# Mutating a minibinder against a dipteran SCP domain protein

The target is an SCP domain-containing protein from Diptera, possibly one domain of a longer chain. The site spans part of its β-sheet and the neighbouring loops and helices.

Target sequence: MTDQFKQEVLAEHNRLRAQHSAAPLVLDESMCQYAQAWANNLASKNILQHRTEKRFGENLYVVFGKASCSGADAVQSWYKEIKDYTFAQPDPGVKFSKVGHFTQVVWKSSKRLGVGMGIASGGNGVYVVCNYDPPGNFKNRYAENVTNK

Starting binder, 70 residues: LEELKEKMREIISEALAKGDEPAQAILRNIADKEFAELIKKVKDEKLFQRILKEVFGEFGIEIENGEVNL

This is the structural model for those sequences.
Amino acid sequence: MTDQFKQEVLAEHNRLRAQHSAAPLVLDESMCQYAQAWANNLASKNILQHRTEKRFGENLYVVFGKASCSGADAVQSWYKEIKDYTFAQPDPGVKFSKVGHFTQVVWKSSKRLGVGMGIASGGNGVYVVCNYDPPGNFKNRYAENVTNK
Amino acid sequence: LEELKEKMREIISEALAKGDEPAQAILRNIADKEFAELIKKVKDEKLFQRILKEVFGEFGIEIENGEVNL
């Protein structure tokens, strides 16, 4: 994973966060090493699965049929879930799986970001892992953490 | 191209029969030699994404740019 890729992921998060009145995230190098280890594991196994340890918030992304992607691609894919989010009913409940990546991207209380990227053997997939500290997506905390544009 | 589509149909059909997530099933097969060779024959990224959308659409599944989130 390149420094450019990490900066692209950070910049796109912070561009979108600014639109939602959320302070910018800061890259944390230990969290990037942590995220990279998981990205390597996913790419080596060709699976998309959350880490079993629940230390941080976590967004995962894979794209098929490519050997590369931009850091912005992953973040934009997560952010597209805004179309399904209901700001008048902030806690998503059963809809969490449809909107939880968007809400984590813009979660106001999250401050640190770790980024990892793995390429599947054969070059037919790119995995991106983002970890967030403090984690987002706490029940009853959406109204204060997820602000409309 | 037809060989790639047919392989995708087999993978998706089997996943749906088992109650598995079709996109995850494709992912698990990405390192398969036959499937990887078929993917290499499609050099145009836009063509590959169109094939994915077409084949998933045959099963009533909307997919965009071959992207999966979790």
């Amino acid at each position: 994973m390149t420094d450019q890729f990490k900066q692209e992921v950070l910049a796109e998060h912070n561009r979108l966060r600014a639109q939602h009145s959320a302070a910018p995230l800061v890259l944390d190098e230990s969290m990037c090493q942590y995220a990279q280890a998981w990205a390597n594991n996913l790419a080596s196994k060709n699976i998309l699965q959350h880490r079993t340890e629940k230390r941080f918030g976590e967004n995962l992304y894979v794209v098929f049929g490519k050997a590369s992607c931009s850091g912005a691609d992953a973040v934009q894919s997560w952010y597209k879930e805004i179309k399904d989010y209901t700001f008048a009913q902030p806690d998503p409940g059963v809809k969490f799986s449809k909107v939880g990546h968007f809400t984590q991207v813009v979660w106001k209380s999250s401050k640190r970001l770790g980024v990892g990227m793995g390429i599947a053997s054969g070059g037919n997939g790119v995995y991106v892992v983002c970890n967030y500290d403090p984690p987002g997506n706490f029940k009853n905390r959406y109204a204060e953490n997820v602000t409309n544009k | 191209l037809e060989e790639l589509k047919e392989k995708m149909r087999e993978i998706i059909s089997e996943a749906l029969a088992k109650g598995d997530e079709p996109a995850q099933a494709i992912l698990r097969n990405i390192a398969d030699k036959e499937f990887a060779e078929l993917i290499k024959k499609v050099k145009d990224e836009k063509l590959f994404q169109r094939i994915l959308k077409e084949v998933f659409g045959e099963f009533g599944i909307e997919i965009e740019n071959g992207e999966v989130n979790l």

All structures and effects on binding here came from computational prediction, and none was measured. Each mutant was compared with the template, meaning the best design so far. Residues belong to the binder unless marked as the target's.

## N29L

N29 sat in helix 2 of the starting binder, which had no reliable docked position. The binder bearing N29L was predicted to stick better and became the template. L29 rested against target F64, probably giving that ring a better nonpolar partner than an amide could.

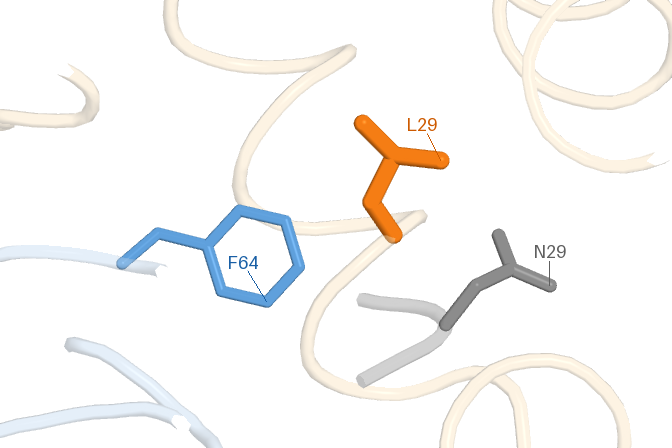
N29L beside target F64, with the old binder overlaid on the new pose (old side chain gray, new orange, target blue). These views use one predicted model apiece and draw its polar contacts as dashes; the discussion ignores those that don't recur across predictions.

## Q24E, F35L, N69V and L70Q

Q24 made no lasting contact, and F35 touched target F64. In the binder's strand, N69 hydrogen-bonded to target S77 and touched W78 and H101, while L70 lay against target residues 48–50 and L60.

Predicted affinity turned out higher, and all four were kept. E24 stayed uninvolved, L35 still met target F64, and V69 retained target W78 and H101 while losing the hydrogen bonds. Q70 added one to the target L48 backbone. That bond or valine's strand preference may have helped, but neither was isolated.

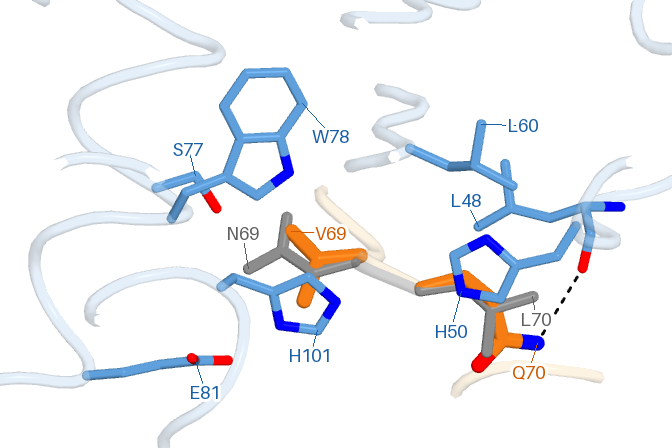
L70Q and N69V with target L48, H50, L60, S77, W78 and H101.

## A25V and I39T

A25 had no steady target partner, while I39 in helix 3 touched target F64 and N124. Together, the mutations improved modelled affinity and joined the template. V25 remained uninvolved, and T39 touched target G65 and N124. A smaller, polar residue may suit these loops, though either mutation could have been responsible.

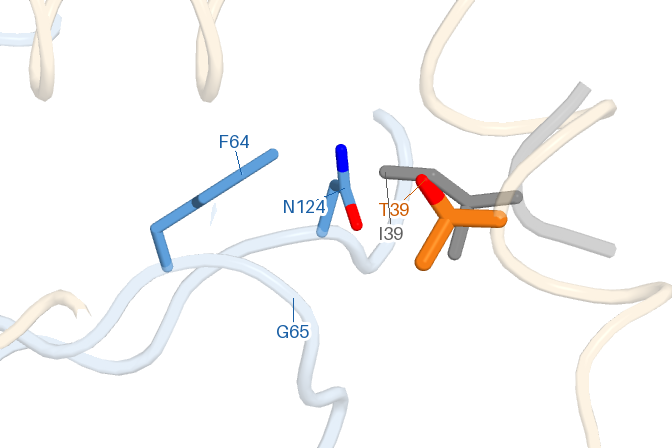
I39T near target F64, G65 and N124.

## A36Y

A36 in helix 3 lay against target G122 and N124. With A36Y, predicted binding came out weaker. Tyrosine also reached target G123, but T39 lost target G65 and E45 lost its salt bridge to target K66. Despite new hydrogen bonds elsewhere, the bulky ring may have shifted the binder unfavorably.

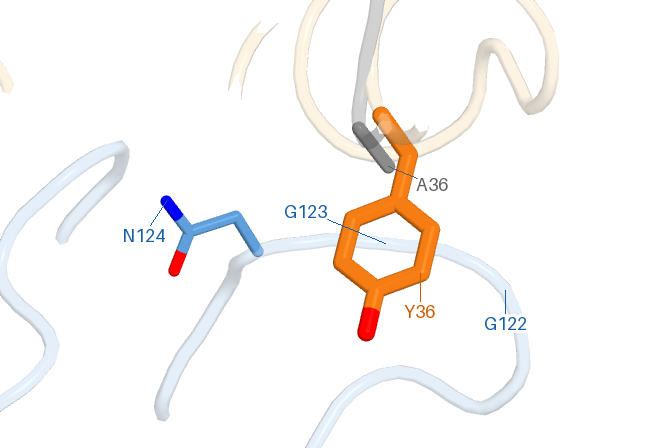
A36Y against target G122, G123 and N124.

## I26L, L29V, A36V and E64K

I26 grazed target F64, L29 packed against it, A36 met the target's 122–124 loop, and E64 formed a salt bridge with target K80. This mutant was predicted to stick far worse and had no reliable pose. Charge reversal or the shorter residue 29 could have hurt, but the effects were inseparable.

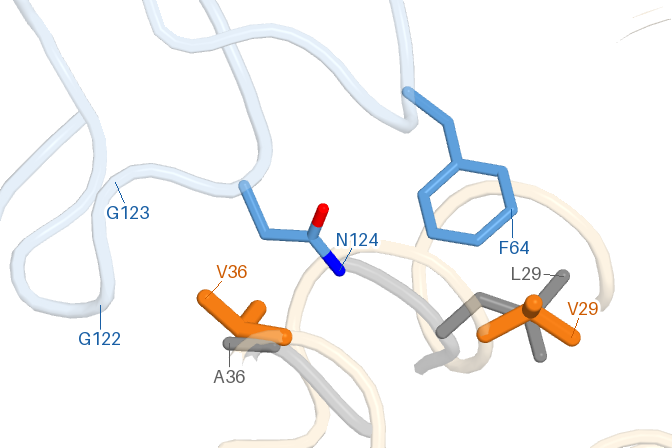
A36V and L29V, overlaid on the earlier pose, near target F64 and G122–N124.

## M8E

M8 in helix 1 only brushed target F64. Computed affinity following M8E was far lower, and docking became uncertain. So light a contact hardly explains that; perhaps the charge disturbed the binder's own hydrophobic packing.

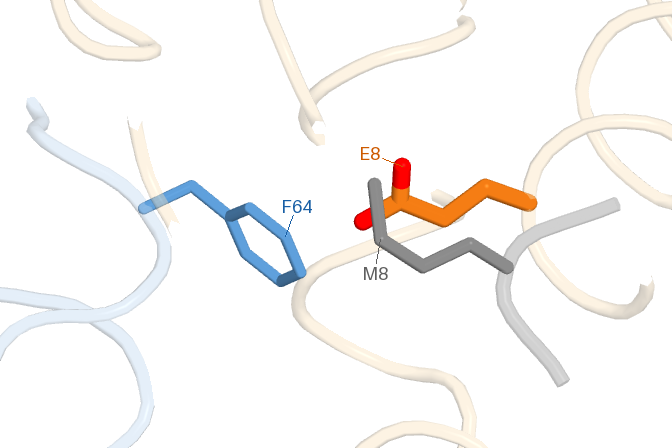
M8E near target F64.

## E45Q

E45 in helix 4 lay against target K66 and formed a salt bridge with it. E45Q left predicted affinity about the same and was not adopted. Glutamine kept the packing without the charge, suggesting that the bridge contributed little.

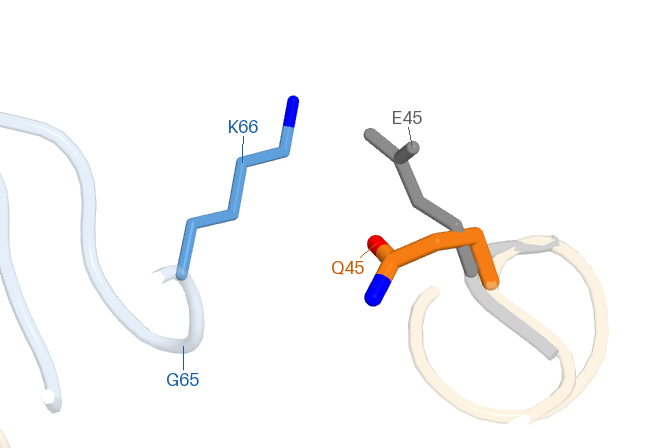
E45Q beside target G65 and K66.

## L29Q, A31L, E45Y and V68F

L29 touched target F64, A31 target N46, and E45 target K66. V68 paired backbones with target V62 and packed against it and target L48. With these mutations, modelled binding came out far weaker, without a dependable pose. Crowding by the larger residues and polarity at 29 were both plausible causes.

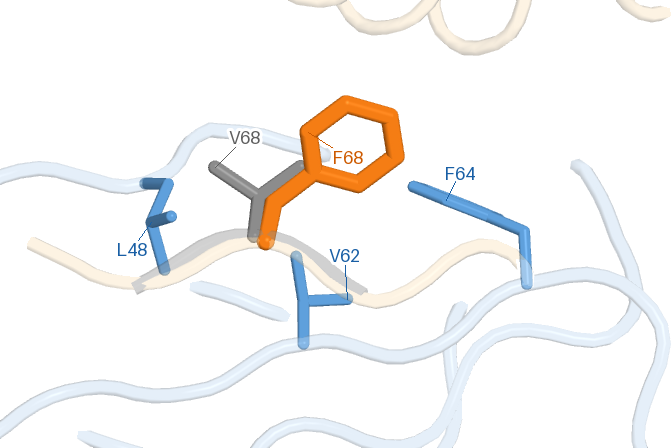
V68F with target L48, V62 and F64.

## L27D

L27 in helix 2 nestled against target I47, L48 and Y127. The binder bearing L27D was predicted to stick far worse, and no convincing complex emerged. Aspartate probably could not cover this hydrophobic patch, and burying its charge would be costly.

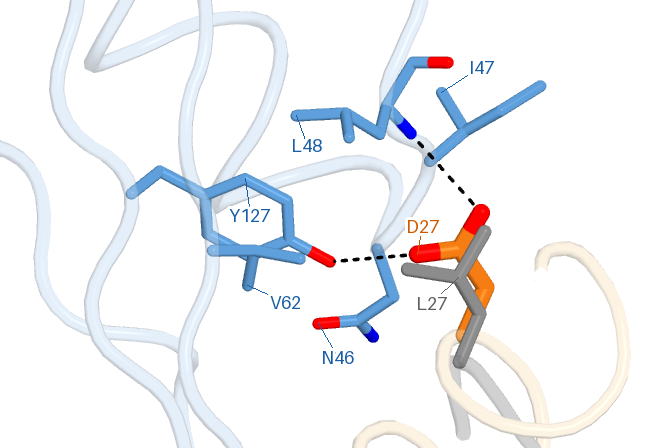
L27D facing target I47, L48 and Y127.

## I30R and L35M

I30 contacted target F64 and G125, and L35 also met that phenylalanine. Predicted affinity turned out far lower, with no trustworthy placement. A long, charged arginine in nonpolar surroundings was the likelier culprit, though methionine was never tested alone.

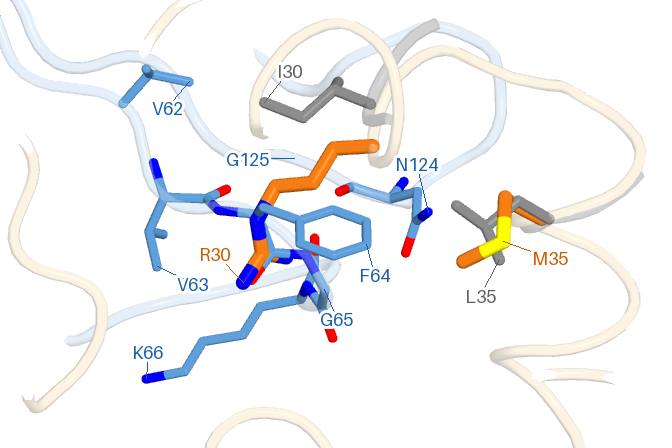
I30R and L35M, overlaid on the earlier pose, around target F64 and G125.

## R50K

R50 in helix 4 had no persistent target contact. R50K roughly conserved computed affinity, and the template stayed unchanged. Lysine found no partner either, as expected for a like-charged swap away from the interface.

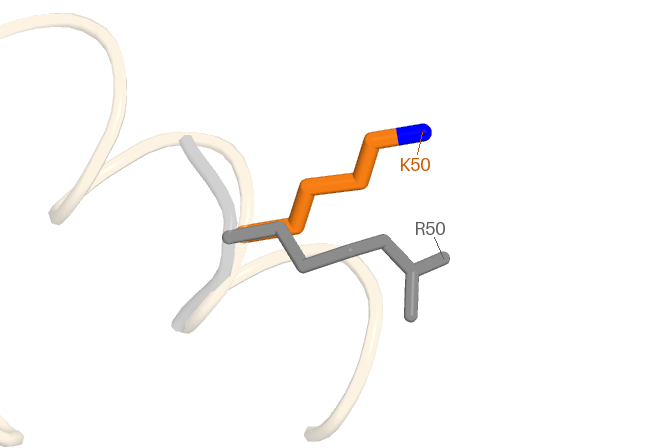
R50K, with no target residue close enough to draw.

## L27R, L29Y, E45D and E67P

L27 covered the patch around target L48, L29 met target F64, and E45 paired with target K66. E67 hydrogen-bonded to target Y61 and S77. With all four changed, predicted binding came out far weaker and the pose was unresolved. Charge at 27 and a strand-disrupting proline were suspects, neither proven here.

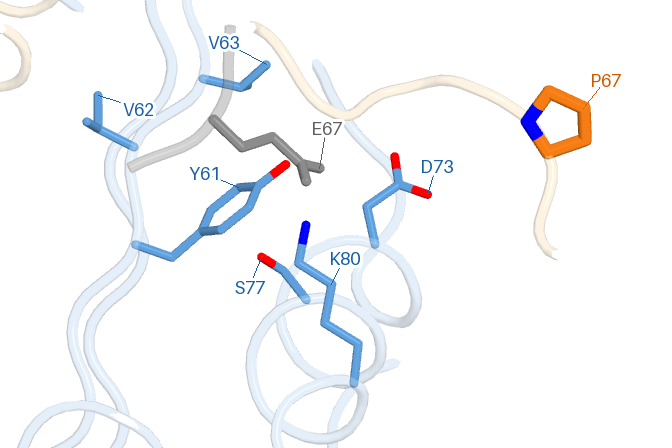
E67P, overlaid on the earlier pose, near target Y61, V63 and S77.

## I30V

I30 lay against target F64 and G125. The binder bearing I30V was predicted to stick worse. Valine kept both contacts and added target Y127, but L27 lost target I47 and Q70 lost its bond to the target L48 backbone. Removing one carbon apparently changed how the binder settled.

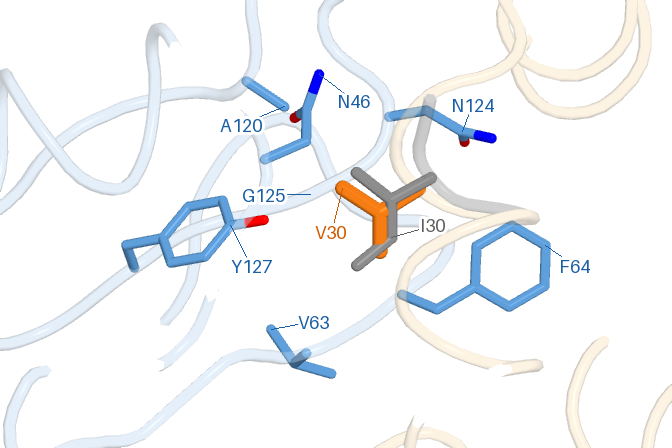
I30V among target F64, G125 and Y127.

## L35Y

L35 in helix 3 packed against target F64. Modelled affinity following L35Y was far lower, with no credible docking. Earlier templates had accommodated phenylalanine here, so the hydroxyl may have mattered more than the ring, although the surrounding sequence had also changed.

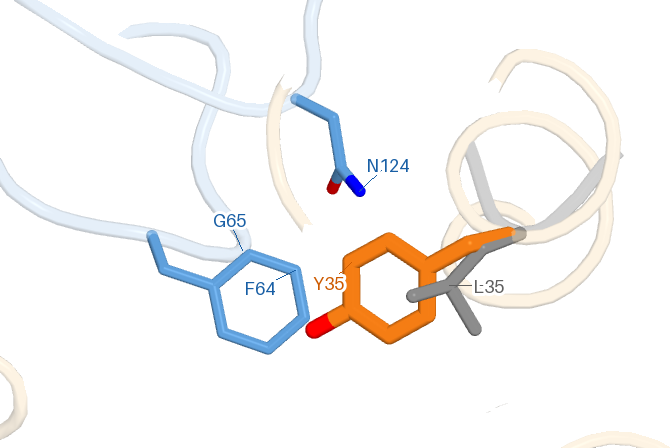
L35Y, overlaid on the earlier pose, near target F64, G65 and N124.

## I30A

I30 spanned target F64 and G125. Introduced into the binder, I30A severely compromised predicted affinity. Alanine still touched target F64 and gained a backbone bond to target N124, but L27 lost target I47 and Y127. The greater loss than with valine suggested that isoleucine's volume helped seat helix 2.

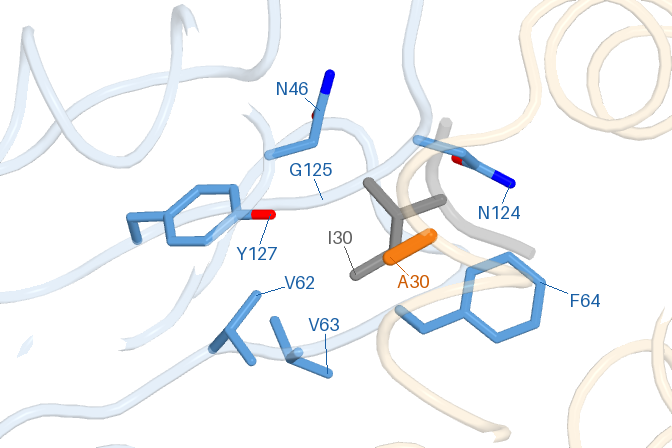
I30A near target F64, N124 and G125.

## Q49N

Q49 in helix 4 had no steady contact in this template. With Q49N, computed binding came out stronger, and the mutation was kept. N49 had no regular partner either, while M8 now packed against target F64 and Q70 lost target H50. Any benefit was presumably indirect.

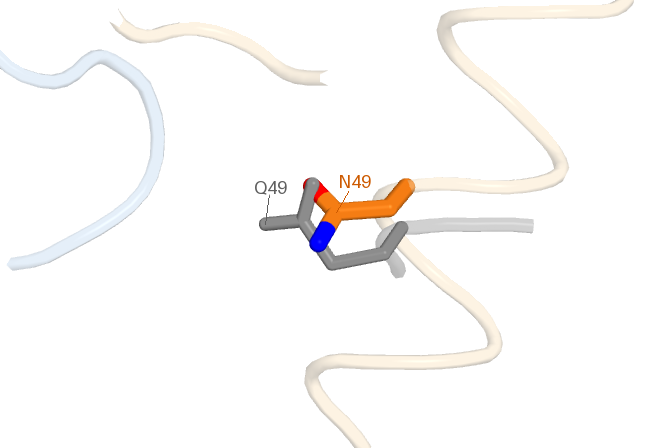
Q49N, with no target residue within drawing range.

## L29Y, I30Y, K33T and F48H

L29, I30 and F48 all contacted target F64, while K33 skimmed target S121. This mutant was expected to stick far worse and could not be placed reliably. Larger or more polar side chains probably spoiled the enclosure around the target ring, though no single mutation could be blamed.

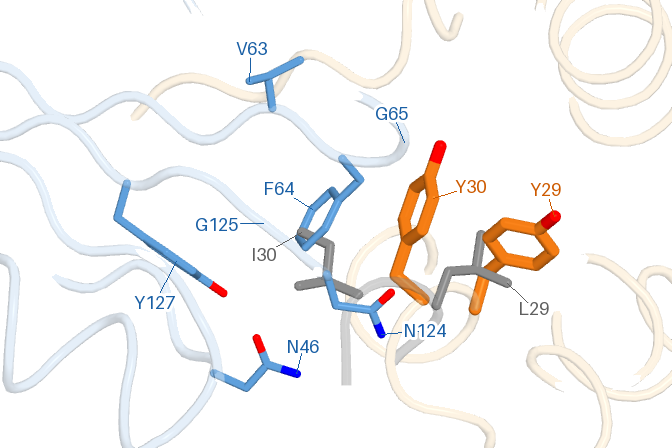
I30Y and L29Y around target F64, N124 and G125.

## L29M, L52Q, E64A and Q70S

L29 and L52 touched target F64, E64 now barely reached target K80, and Q70 hydrogen-bonded to the target L48 backbone. Predicted affinity turned out lower. M29 and Q52 still met target F64, but M8 no longer packed there. S70 kept its backbone bonds while losing the side-chain one. Either loss may have contributed.

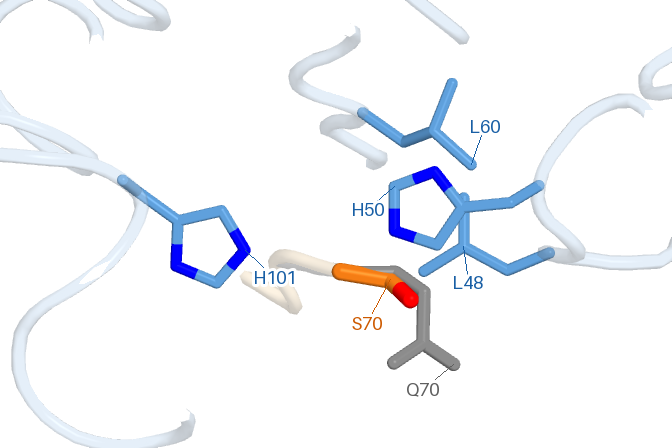
Q70S with target L48, H50, L60 and H101.

## L1G and E14K

Neither the terminal L1 nor E14 in helix 1 made lasting target contact. Together, the mutations sharply reduced modelled affinity and left no dependable pose. The contacts did not explain this; an effect on the binder's fold was possible.

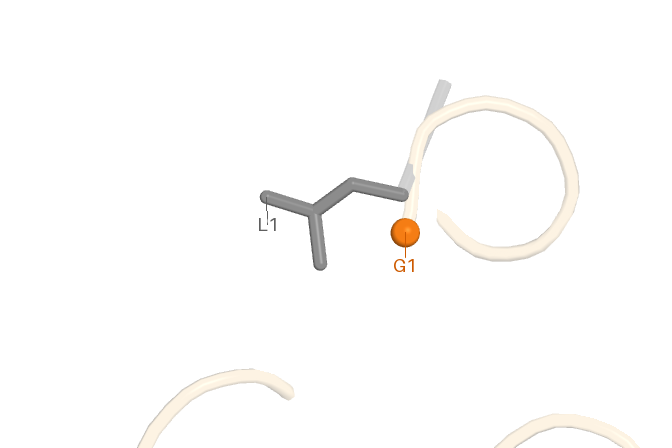
L1G, overlaid on the earlier pose, with no target residue close enough to draw.

## What this target wants from a binder

The best design was the Q49N mutant, which also carried Q24E, A25V, N29L, F35L, I39T, N69V and L70Q. It had a confidently modelled interface and was predicted to bind far better than the start.

Final sequence: LEELKEKMREIISEALAKGDEPAEVILRLIADKELAELTKKVKDEKLFNRILKEVFGEFGIEIENGEVVQ

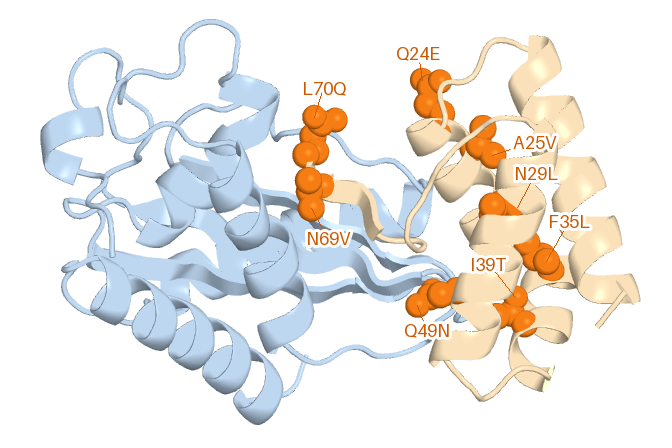
The final complex, with the target pale blue, the binder pale orange and changed side chains as orange spheres.

The predictions favored a hydrophobic cradle for target F64, built from M8, L29, I30, L35, F48 and L52. Leucine suited position 29, and isoleucine outperformed smaller residues at 30. L27 supplied nonpolar cover for target I47, L48 and Y127, and small A36 fitted against the target's 122–124 loop.

The favored design also extended the target's sheet, with G66, V68 and Q70 pairing backbones with target F64, V62 and L60. Along that strand, E67 hydrogen-bonded to target Y61, V69 covered target W78 and H101, and Q70's amide reached the target L48 backbone.

The charge at 45 appeared dispensable, and 50 accepted lysine. The predictions argued against acidic residues at 8 or 27, tyrosine at 35 or 36, shrinking residue 30, and assuming that positions away from the interface are free to change.